Mutating a minibinder against a Mut7-C RNAse domain protein

A phenylalanine on one of the target's helices anchors this site, with a tyrosine, two methionines and an arginine close by. The target is a Mut7-C RNAse domain-containing protein from Methanomicrobiales, and the binder is a 77-residue miniprotein. All structures and outcomes here are computed, and none has been confirmed by experiment.

Target sequence: MPGSGTQSGGSAPPGKPGTNPGETRFIADRMLGTLTRYLRFMGYDTTSANGLDEGNKKEDTLLLDMAMQEHRLLLTRDAELARRGRVHAVYVMSEDVMEQVQQLIDAGLIMRRVTLSRCSLCNAVLREANTCEIGGADYAPKDWRNLHFFWCENCQKLYWNGSHGKQLEERILGNHEEQ

Starting binder: SILIAPAKKFGENADEKSKKSLIKFLKEQIKVYEAGGSEESEEIVTQLELILLEVDFMNEEELREFLREVYENYKRQ

In silico complex, binder last:
Amino acid sequence: MPGSGTQSGGSAPPGKPGTNPGETRFIADRMLGTLTRYLRFMGYDTTSANGLDEGNKKEDTLLLDMAMQEHRLLLTRDAELARRGRVHAVYVMSEDVMEQVQQLIDAGLIMRRVTLSRCSLCNAVLREANTCEIGGADYAPKDWRNLHFFWCENCQKLYWNGSHGKQLEERILGNHEEQ
Amino acid sequence: SILIAPAKKFGENADEKSKKSLIKFLKEQIKVYEAGGSEESEEIVTQLELILLEVDFMNEEELREFLREVYENYKRQ
């Protein structure tokens, strides 16, 4: 148990390995729709304020309550809401989604990876697609042996990626085994 | 595929400038398909957004490998 009990996290800088960024769960305000989709591509359970009635003047309080009750980190473009949320909220500084993603990476909240485990549209957990689902998607690549396909049961949509580097190599090998 | 022209252009010579150009190209394609407004266009936008995110995360070596695989898969068809 090296250092965990003797180094005290109370004085350690943020970003110390020991947080599990792959398990962080988010709730995003309505201004962050694109970030929500991208976080889902990155494998993060991310709910959205889009399910709340528009114009609800208690929306800020509802978002904070949902974040705390569901153990989610609230992502918001509203600096005052972020201050109210304290440790349960993050002020997202940029209007550019890739800078927003980088901010969360730099803060140690998410990992720089794409993992097709969640539907970008509805947040549902994806499963591996079957042959019929792949064959039925006219928009899908013809040579699917080098790709790994995923399916959203709720949206009835096919996802795939040609993962770069290590992931692409693993998917090529796995496709041969699965076929 | 939308990626064939970039794969031909950059291929094994991809670098940071090539990555920036590809990201710009992908952003432009997303805007084009969003303007189309059909359900088919929405599926394409979803895939383009995924690719954009993947490309942004790649270093130069990973980008070269990715574009090479795109081009090789195209040639096999």
């Amino acid at each position: 148990m090296p250092g965990s009990g003797t180094q005290s996290g109370g004085s350690a800088p943020p970003g110390k390995p020991g947080t599990n960024p792959g398990e962080t769960r988010f709730i995003a305000d309505r201004m962050l729709g694109t970030l929500t989709r991208y976080l889902r591509f990155m494998g993060y359970d991310t709910t959205s304020a889009n399910g709340l009635d528009e114009g609800n003047k208690k929306e800020d309080t509802l978002l904070l309550d949902m974040a705390m009750q569901e153990h989610r980190l609230l992502l918001t473009r509203d600096a005052e809401l972020a201050r109210r949320g304290r440790v349960h909220a993050v002020y997202v500084m940029s209007e550019d989604v890739m800078e927003q993603v980088q901010q969360l990476i730099d803060a140690g909240l998410i990992m720089r990876r794409v993992t097709l485990s969640r539907c970008s549209l509805c947040n549902a957990v994806l499963r591996e697609a079957n042959t019929c689902e792949i064959g039925g998607a006219d928009y899908a690549p013809k040579d699917w042996r080098n790709l790994h396909f995923f399916w959203c049961e709720n949206c009835q949509k096919l996802y795939w990626n040609g993962s770069h580097g290590k992931q692409l190599e693993e998917r090529i090998l796995g496709n041969h085994e699965e076929q | 595929s939308i990626l064939i022209a970039p794969a031909k252009k950059f291929g094994e010579n991809a670098d940071e400038k090539s990555k920036k150009s590809l990201i710009k190209f992908l952003k432009e394609q997303i805007k084009v398909y969003e303007a189309g407004g059909s359900e088919e266009s929405e599926e394409i936008v979803t895939q383009l957004e995924l690719i954009l995110l993947e490309v942004d995360f790649m270093n130069e070596e990973e980008l070269r490998e990715f574009l090479r695989e795109v081009y090789e898969n195209y040639k096999r068809q």

At the start, the binder works mainly through helix 3, whose Thr46, Glu49, Leu50 and Leu53 surround that phenylalanine, target Phe41. Each trial mutates the incumbent, the best design so far. Mutated residues always belong to the binder, and their contact partners to the target.

Trial 1 puts glutamine in place of Glu42, a helix 3 residue that grazes target Lys157. When this mutation enters the incumbent, predicted binding improves, and Gln42 is carried forward. The binder shifts and the glutamine finds no lasting partner, so the contacts do not explain the gain.

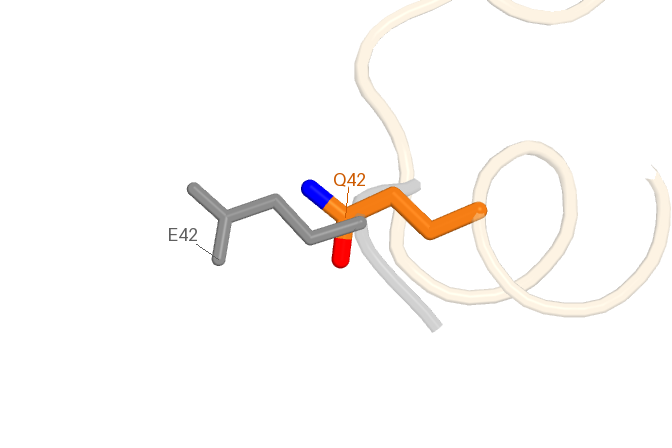
Glutamine (orange) in place of Glu42 (gray), with no target residue (blue in other close-ups) near enough to draw. Dashes in these pictures mark polar contacts in a single prediction; the description keeps to bonds found in a majority of the models.

Trial 2 puts tyrosine in place of Lys27, histidine in place of Leu53 and alanine in place of Glu54. Lys27, on helix 2, pairs with target Asp96; Leu53 lies against Tyr38, Phe41, Met42 and Met98; Glu54 touches Val114. The predicted advantage goes to the incumbent by a wide margin. The variant cannot be placed reliably. A polar histidine in that hydrophobic patch is a plausible cause, though it is not tested alone.

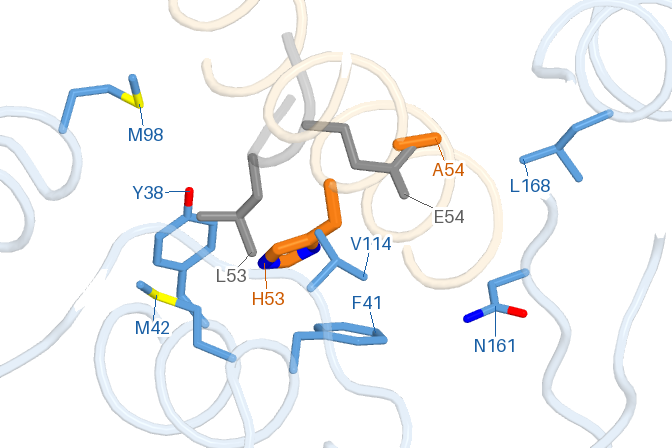
Histidine in place of Leu53 and alanine in place of Glu54, near target Tyr38, Phe41 and Val114.

Trial 3 puts leucine in place of Glu40, a loop residue without a steady partner, and tyrosine in place of Leu52, which rests on target Tyr38 and Met98. By the model's account, the pair likely has little effect on binding, and neither is kept. Leu40 reaches target Tyr139, while Tyr52 has the same neighbors as before, suggesting room for a ring but no need for one.

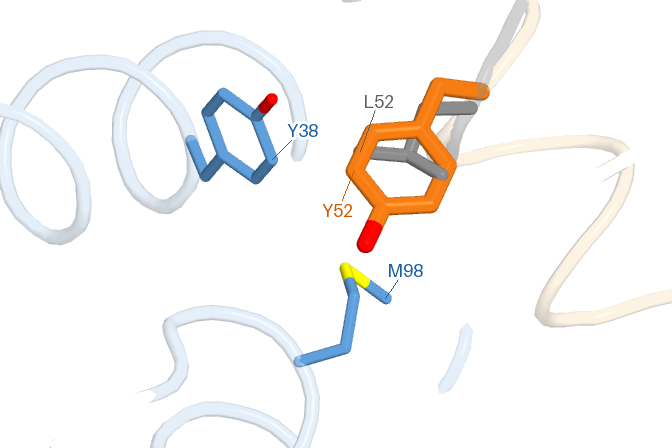
Tyrosine in place of Leu52, beside target Tyr38 and Met98.

Trial 4, on helix 4, puts lysine in place of Glu62, which has no stable contact, and glutamine in place of Asn73, which brushes target Glu169. Predicted binding is left essentially unchanged, and the incumbent stays. Lys62 remains free and Gln73 only skims target Gln167 and Glu170, probably too lightly to matter.

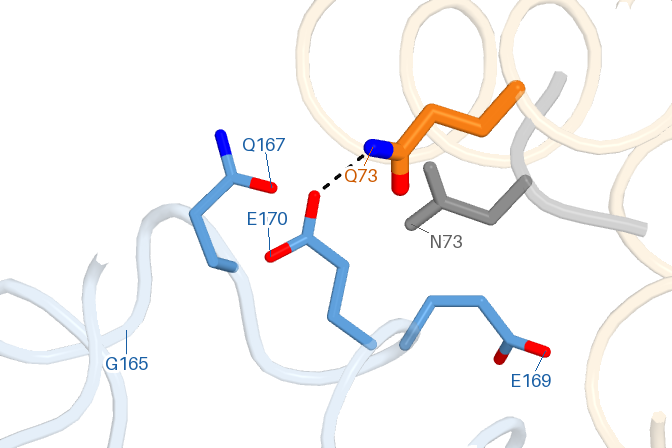
Glutamine in place of Asn73, near target Gln167, Glu169 and Glu170.

Trial 5 puts phenylalanine in place of Glu43, which leans on target Tyr139 and forms a salt bridge with Lys157. With this mutation, predicted binding declines, so Glu43 stays. The ring touches target Tyr139 and Trp160, but aromatic packing apparently does not repay the lost charge pair.

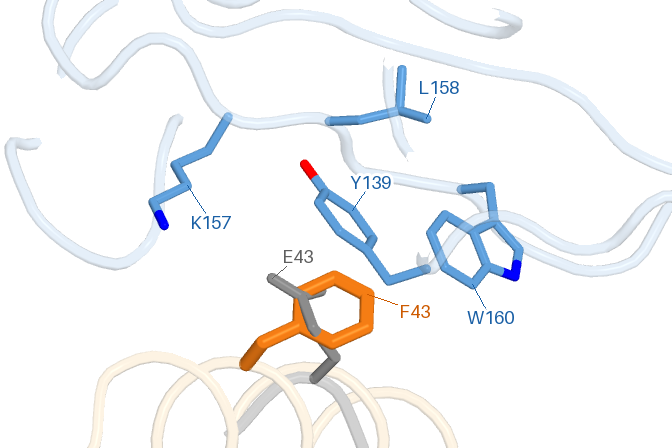
Phenylalanine in place of Glu43, among target Tyr139, Lys157 and Trp160.

Trial 6 puts leucine in place of Ile2, isoleucine in place of Leu50 and arginine in place of Phe57. Ile2 is off the interface, Leu50 touches target Phe41 and Leu116, and Phe57 fills a pocket that includes Met42, Val101, Arg112 and Val114. Against the incumbent, the prediction is a tie, and nothing is kept. Ile50 retains both partners. In a shifted pose, Arg57 lies along target Arg112, which gains a salt bridge from binder Asp56, perhaps offsetting the lost ring.

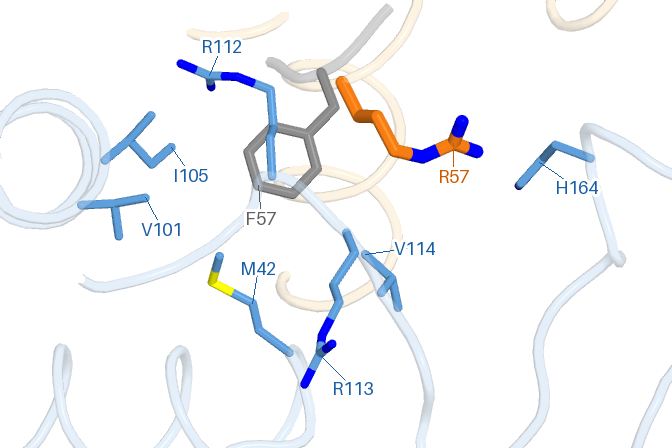
Arginine in place of Phe57, with target Met42, Val101, Arg112 and Val114.

Trial 7 puts serine in place of Thr46 and alanine in place of Glu54. Thr46 touches target Phe41 and Tyr159 and hydrogen-bonds to Lys157; Glu54 rests on Val114. The model suggests that binding is about the same, so the incumbent stands. Both smaller residues give up packing, but Ser46 keeps the hydrogen bond. The binder also moves, and its Glu62 pairs with target Arg171, which may compensate.

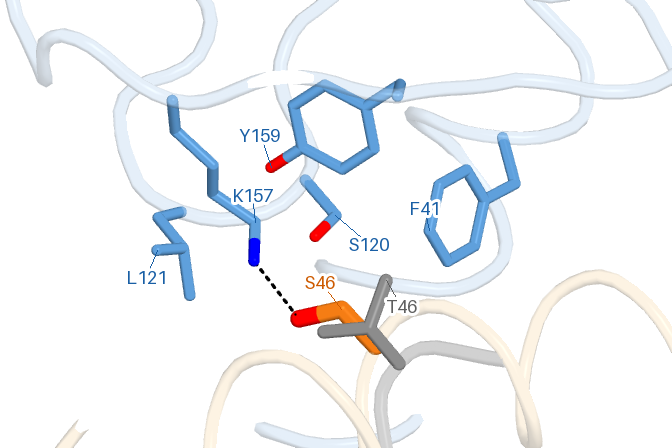
Serine in place of Thr46, near target Phe41, Lys157 and Tyr159.

Trial 8 puts leucine in place of the unengaged Glu40, glutamine in place of Glu54, beside target Val114, and arginine in place of Asn73, which grazes Glu169. Predicted binding is improved, and all three are carried forward. In an adjusted pose, Leu40 meets target Tyr139, and Gln54 adds a hydrogen bond to Asn161. Arg73 lies on target Leu147 and hydrogen-bonds to the backbone of Asp143 and Arg145. These new polar links plausibly help, but no single mutation can be credited.

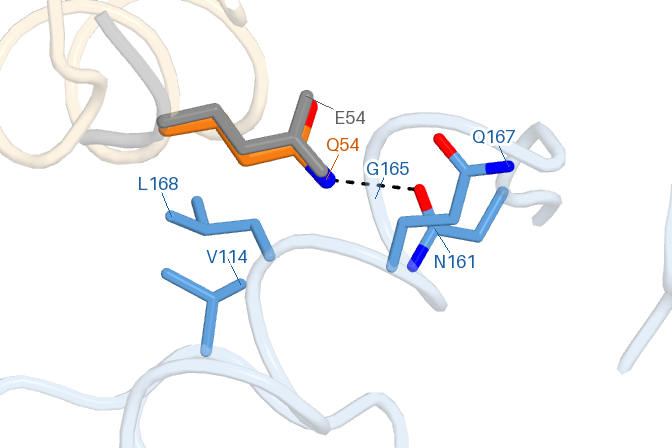
Glutamine in place of Glu54, with target Val114 and Asn161.

Trial 9 puts alanine in place of Glu49, methionine in place of Phe66 and tryptophan in place of Glu69. Glu49 pairs with target Arg37 and touches Tyr38. On helix 4, Phe66 and Glu69 both meet target His164, and Glu69 hydrogen-bonds to it and to Ser163. Predicted binding declines sharply, and the set is dropped. No dependable pose emerges, possibly because two helices lose their footholds at once.

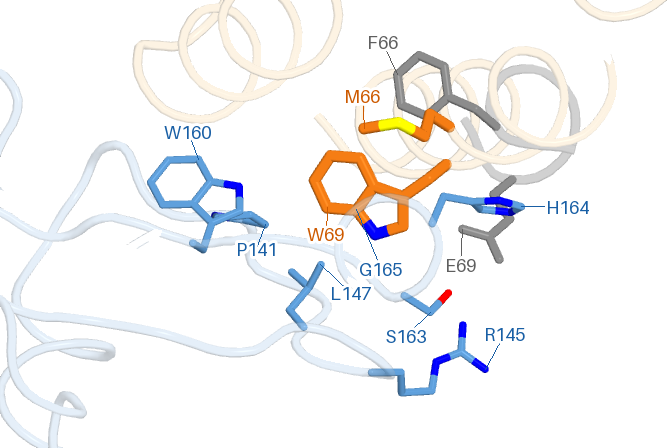
Tryptophan in place of Glu69 and methionine in place of Phe66, overlaid on the incumbent's pose near target Trp160, Ser163 and His164.

Trial 10 puts glutamate back in place of the partnerless Gln42, and glutamine in place of Asp56, which touches target Met98. The computed advantage goes to the variant, which becomes the incumbent. Glu42 now rests on target Leu121 and pairs with Lys157, while Gln56 keeps Met98 and hydrogen-bonds to Tyr38. Given trial 1, either the intervening pose changes make glutamate useful here, or Gln56 supplies the gain.

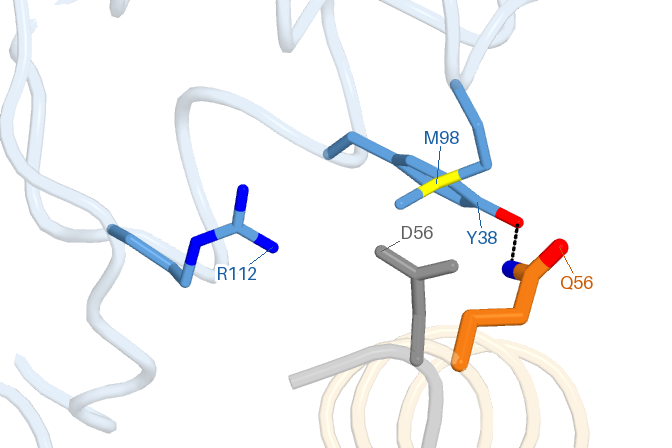
Glutamine in place of Asp56, with target Tyr38, Met98 and Arg112.

Trial 11 puts arginine in place of Gln54, the partner of target Val114 and Asn161, and proline in place of Glu62, now paired with Arg171. According to the model, this likely diminishes binding, and neither is kept. Arg54 retains both contacts and adds a salt bridge to target Glu169, while Pro62 touches Ile172. Losing the Arg171 pair, or placing proline in a helix, may outweigh these additions.

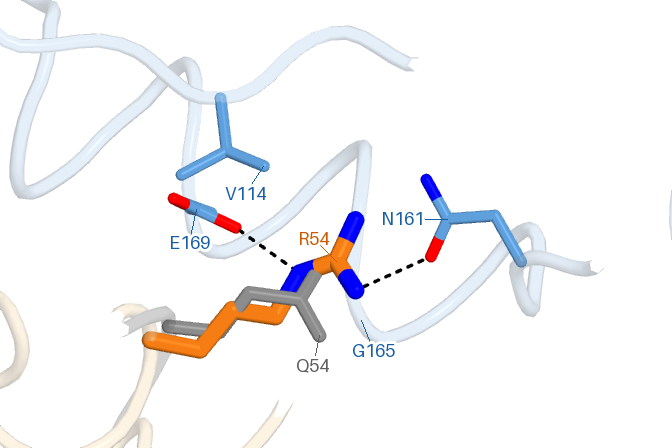
Arginine in place of Gln54, near target Val114, Asn161 and Glu169.

Trial 12 puts glutamate in place of Gln47, which lies against target Trp160 and hydrogen-bonds to its backbone. Predicted binding is greatly weakened, so Gln47 stays. Glu47 still touches the tryptophan, but the hydrogen bond disappears, the binder moves, and its Glu34 and Glu42 lose their salt bridges. The likely reason is that an amide can donate a hydrogen bond to a backbone carbonyl, whereas a carboxylate cannot.

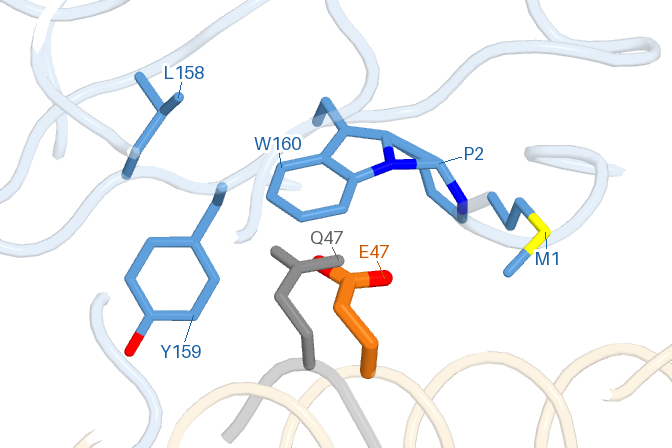
Glutamate in place of Gln47, beside target Leu158, Tyr159 and Trp160.

Trial 13 puts serine in place of Glu39, a loop residue with no lasting contact, and aspartate in place of Glu65, which meets target His164 through packing and a backbone hydrogen bond. Modelled binding declines, and the incumbent remains. Neither new residue holds the target, suggesting that aspartate is too short, although Ser39 may share the blame.

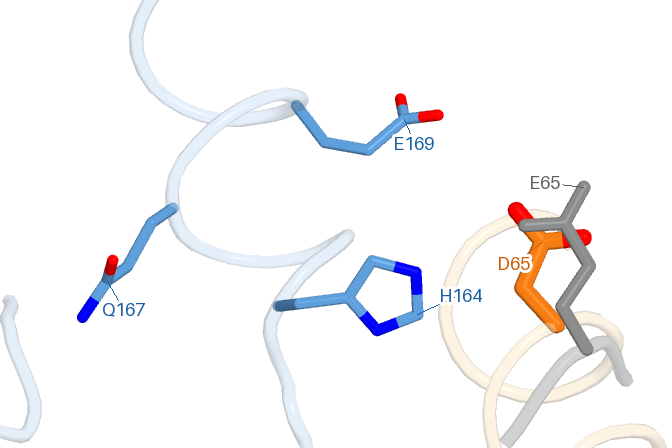
Aspartate in place of Glu65, near target His164, Gln167 and Glu169.

Trial 14 puts phenylalanine in place of Gln56, lysine in place of Glu61 and glutamate in place of Arg73. Gln56 bonds to target Tyr38, Glu61 is free, and Arg73 grips the loop around Asp143. The predicted advantage stays with the incumbent. Phe56 touches target Met98 and Gln102 without the hydrogen bond, and Glu73 turns to His164 as the pose changes. An acid probably suits the loop's backbone carbonyls poorly, but its effect is not isolated.

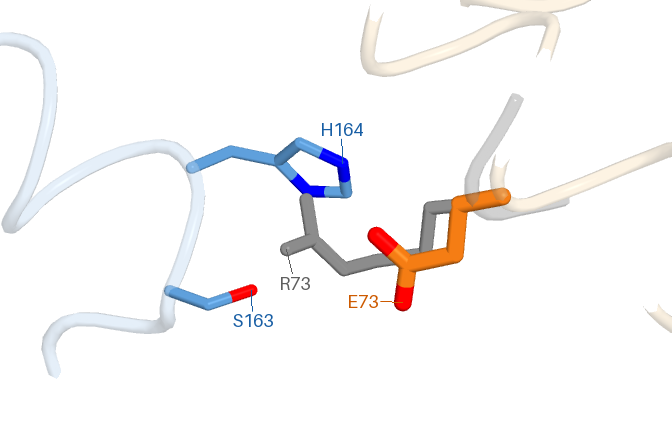
Glutamate in place of Arg73, near target Ser163 and His164, with the old binder overlaid on the new pose.

Trial 15 puts glutamine in place of Glu49, histidine in place of Arg73 and tryptophan in place of Gln77. Glu49 pairs with target Arg37, Arg73 bonds to the backbone of Asp143 and Arg145, and the terminal Gln77 to that of Lys142. The model indicates that these likely diminish binding severely, and all are dropped. Gln49 trades the salt bridge for a hydrogen bond, His73 moves to target Trp144, and Trp77 has no steady partner. Loosening two separate anchors may explain the size of the loss.

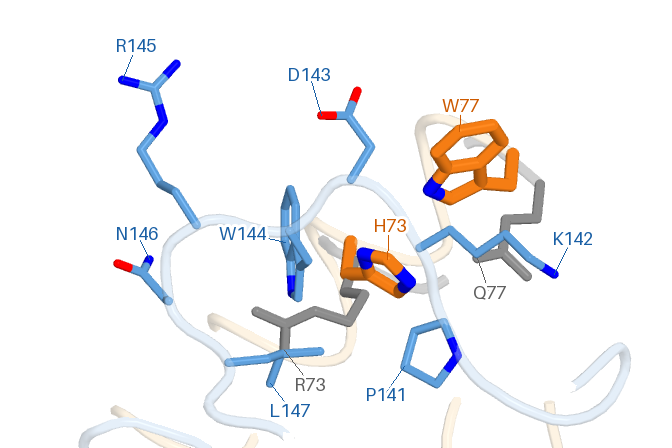
Histidine in place of Arg73 and tryptophan in place of Gln77, along target Pro141 to Leu147.

Trial 16 puts tryptophan in place of Thr46, which touches target Tyr159, and leucine in place of both Glu62 and Glu69, the partners of Arg171 and His164. Predicted binding is weakened, and the incumbent holds. Trp46 spreads over target Leu121, Lys157 and Tyr159, and Leu62 meets Arg171 and Ile172, but Leu69 hardly reaches His164. Added nonpolar surface seems a poor exchange for a salt bridge and a hydrogen bond.

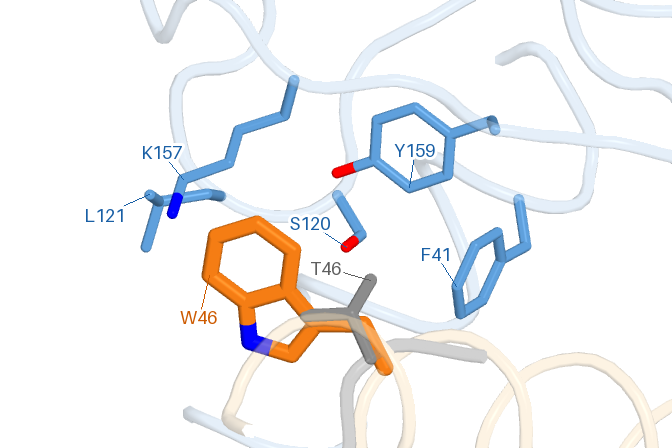
Tryptophan in place of Thr46, among target Leu121, Lys157 and Tyr159.

Trial 17 puts glutamate in place of Phe57, now enclosed by target Met42, Met98, Arg112, Val114, Leu168 and Ile172. Predicted binding falls steeply, and Phe57 stays. Glu57 forms a salt bridge with target Arg112 but loses most of the hydrophobic contacts. Since arginine is tolerated in trial 6, with other mutations and an earlier pose, the trouble may be the short, acidic side chain more than charge as such.

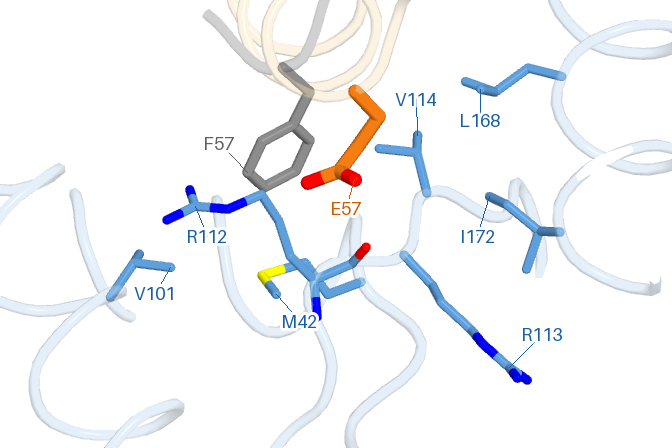
Glutamate in place of Phe57, with target Met42, Arg112, Val114, Leu168 and Ile172.

The best design overall is the one from trial 10, predicted to bind far better than the start. It carries leucine in place of Glu40, glutamine in place of both Glu54 and Asp56, and arginine in place of Asn73.

Final binder: SILIAPAKKFGENADEKSKKSLIKFLKEQIKVYEAGGSELSEEIVTQLELILLQVQFMNEEELREFLREVYERYKRQ

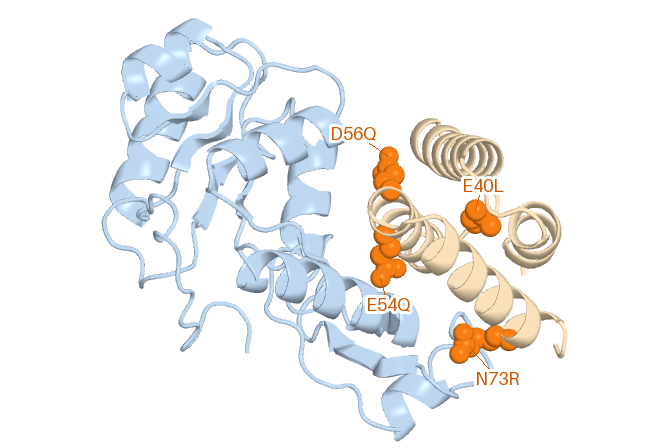
The final complex, with the target pale blue, the binder pale orange and side chains that differ from the start as orange spheres.

The predictions favor a hydrophobic center on binder helix 3, with aliphatic residues at 50 and 53 against target Phe41, and phenylalanine at 57 against Met42 and Val114. The clearest polar preferences, each tested alone, are binder Gln47 for the backbone of target Trp160 and binder Glu43 for target Lys157.

Less certainly, because the mutations come in groups, the predictions favor glutamate at binder position 49 for target Arg37, and glutamines at 54 and 56 for target Asn161 and Tyr38. On binder helix 4, they favor Glu62 for target Arg171, Glu65 and Glu69 for target His164, and Arg73 for the backbone of the target's Asp143 loop. They argue against acids at binder positions 47 and 57, and against trading a well-placed salt bridge or hydrogen bond for hydrophobic bulk.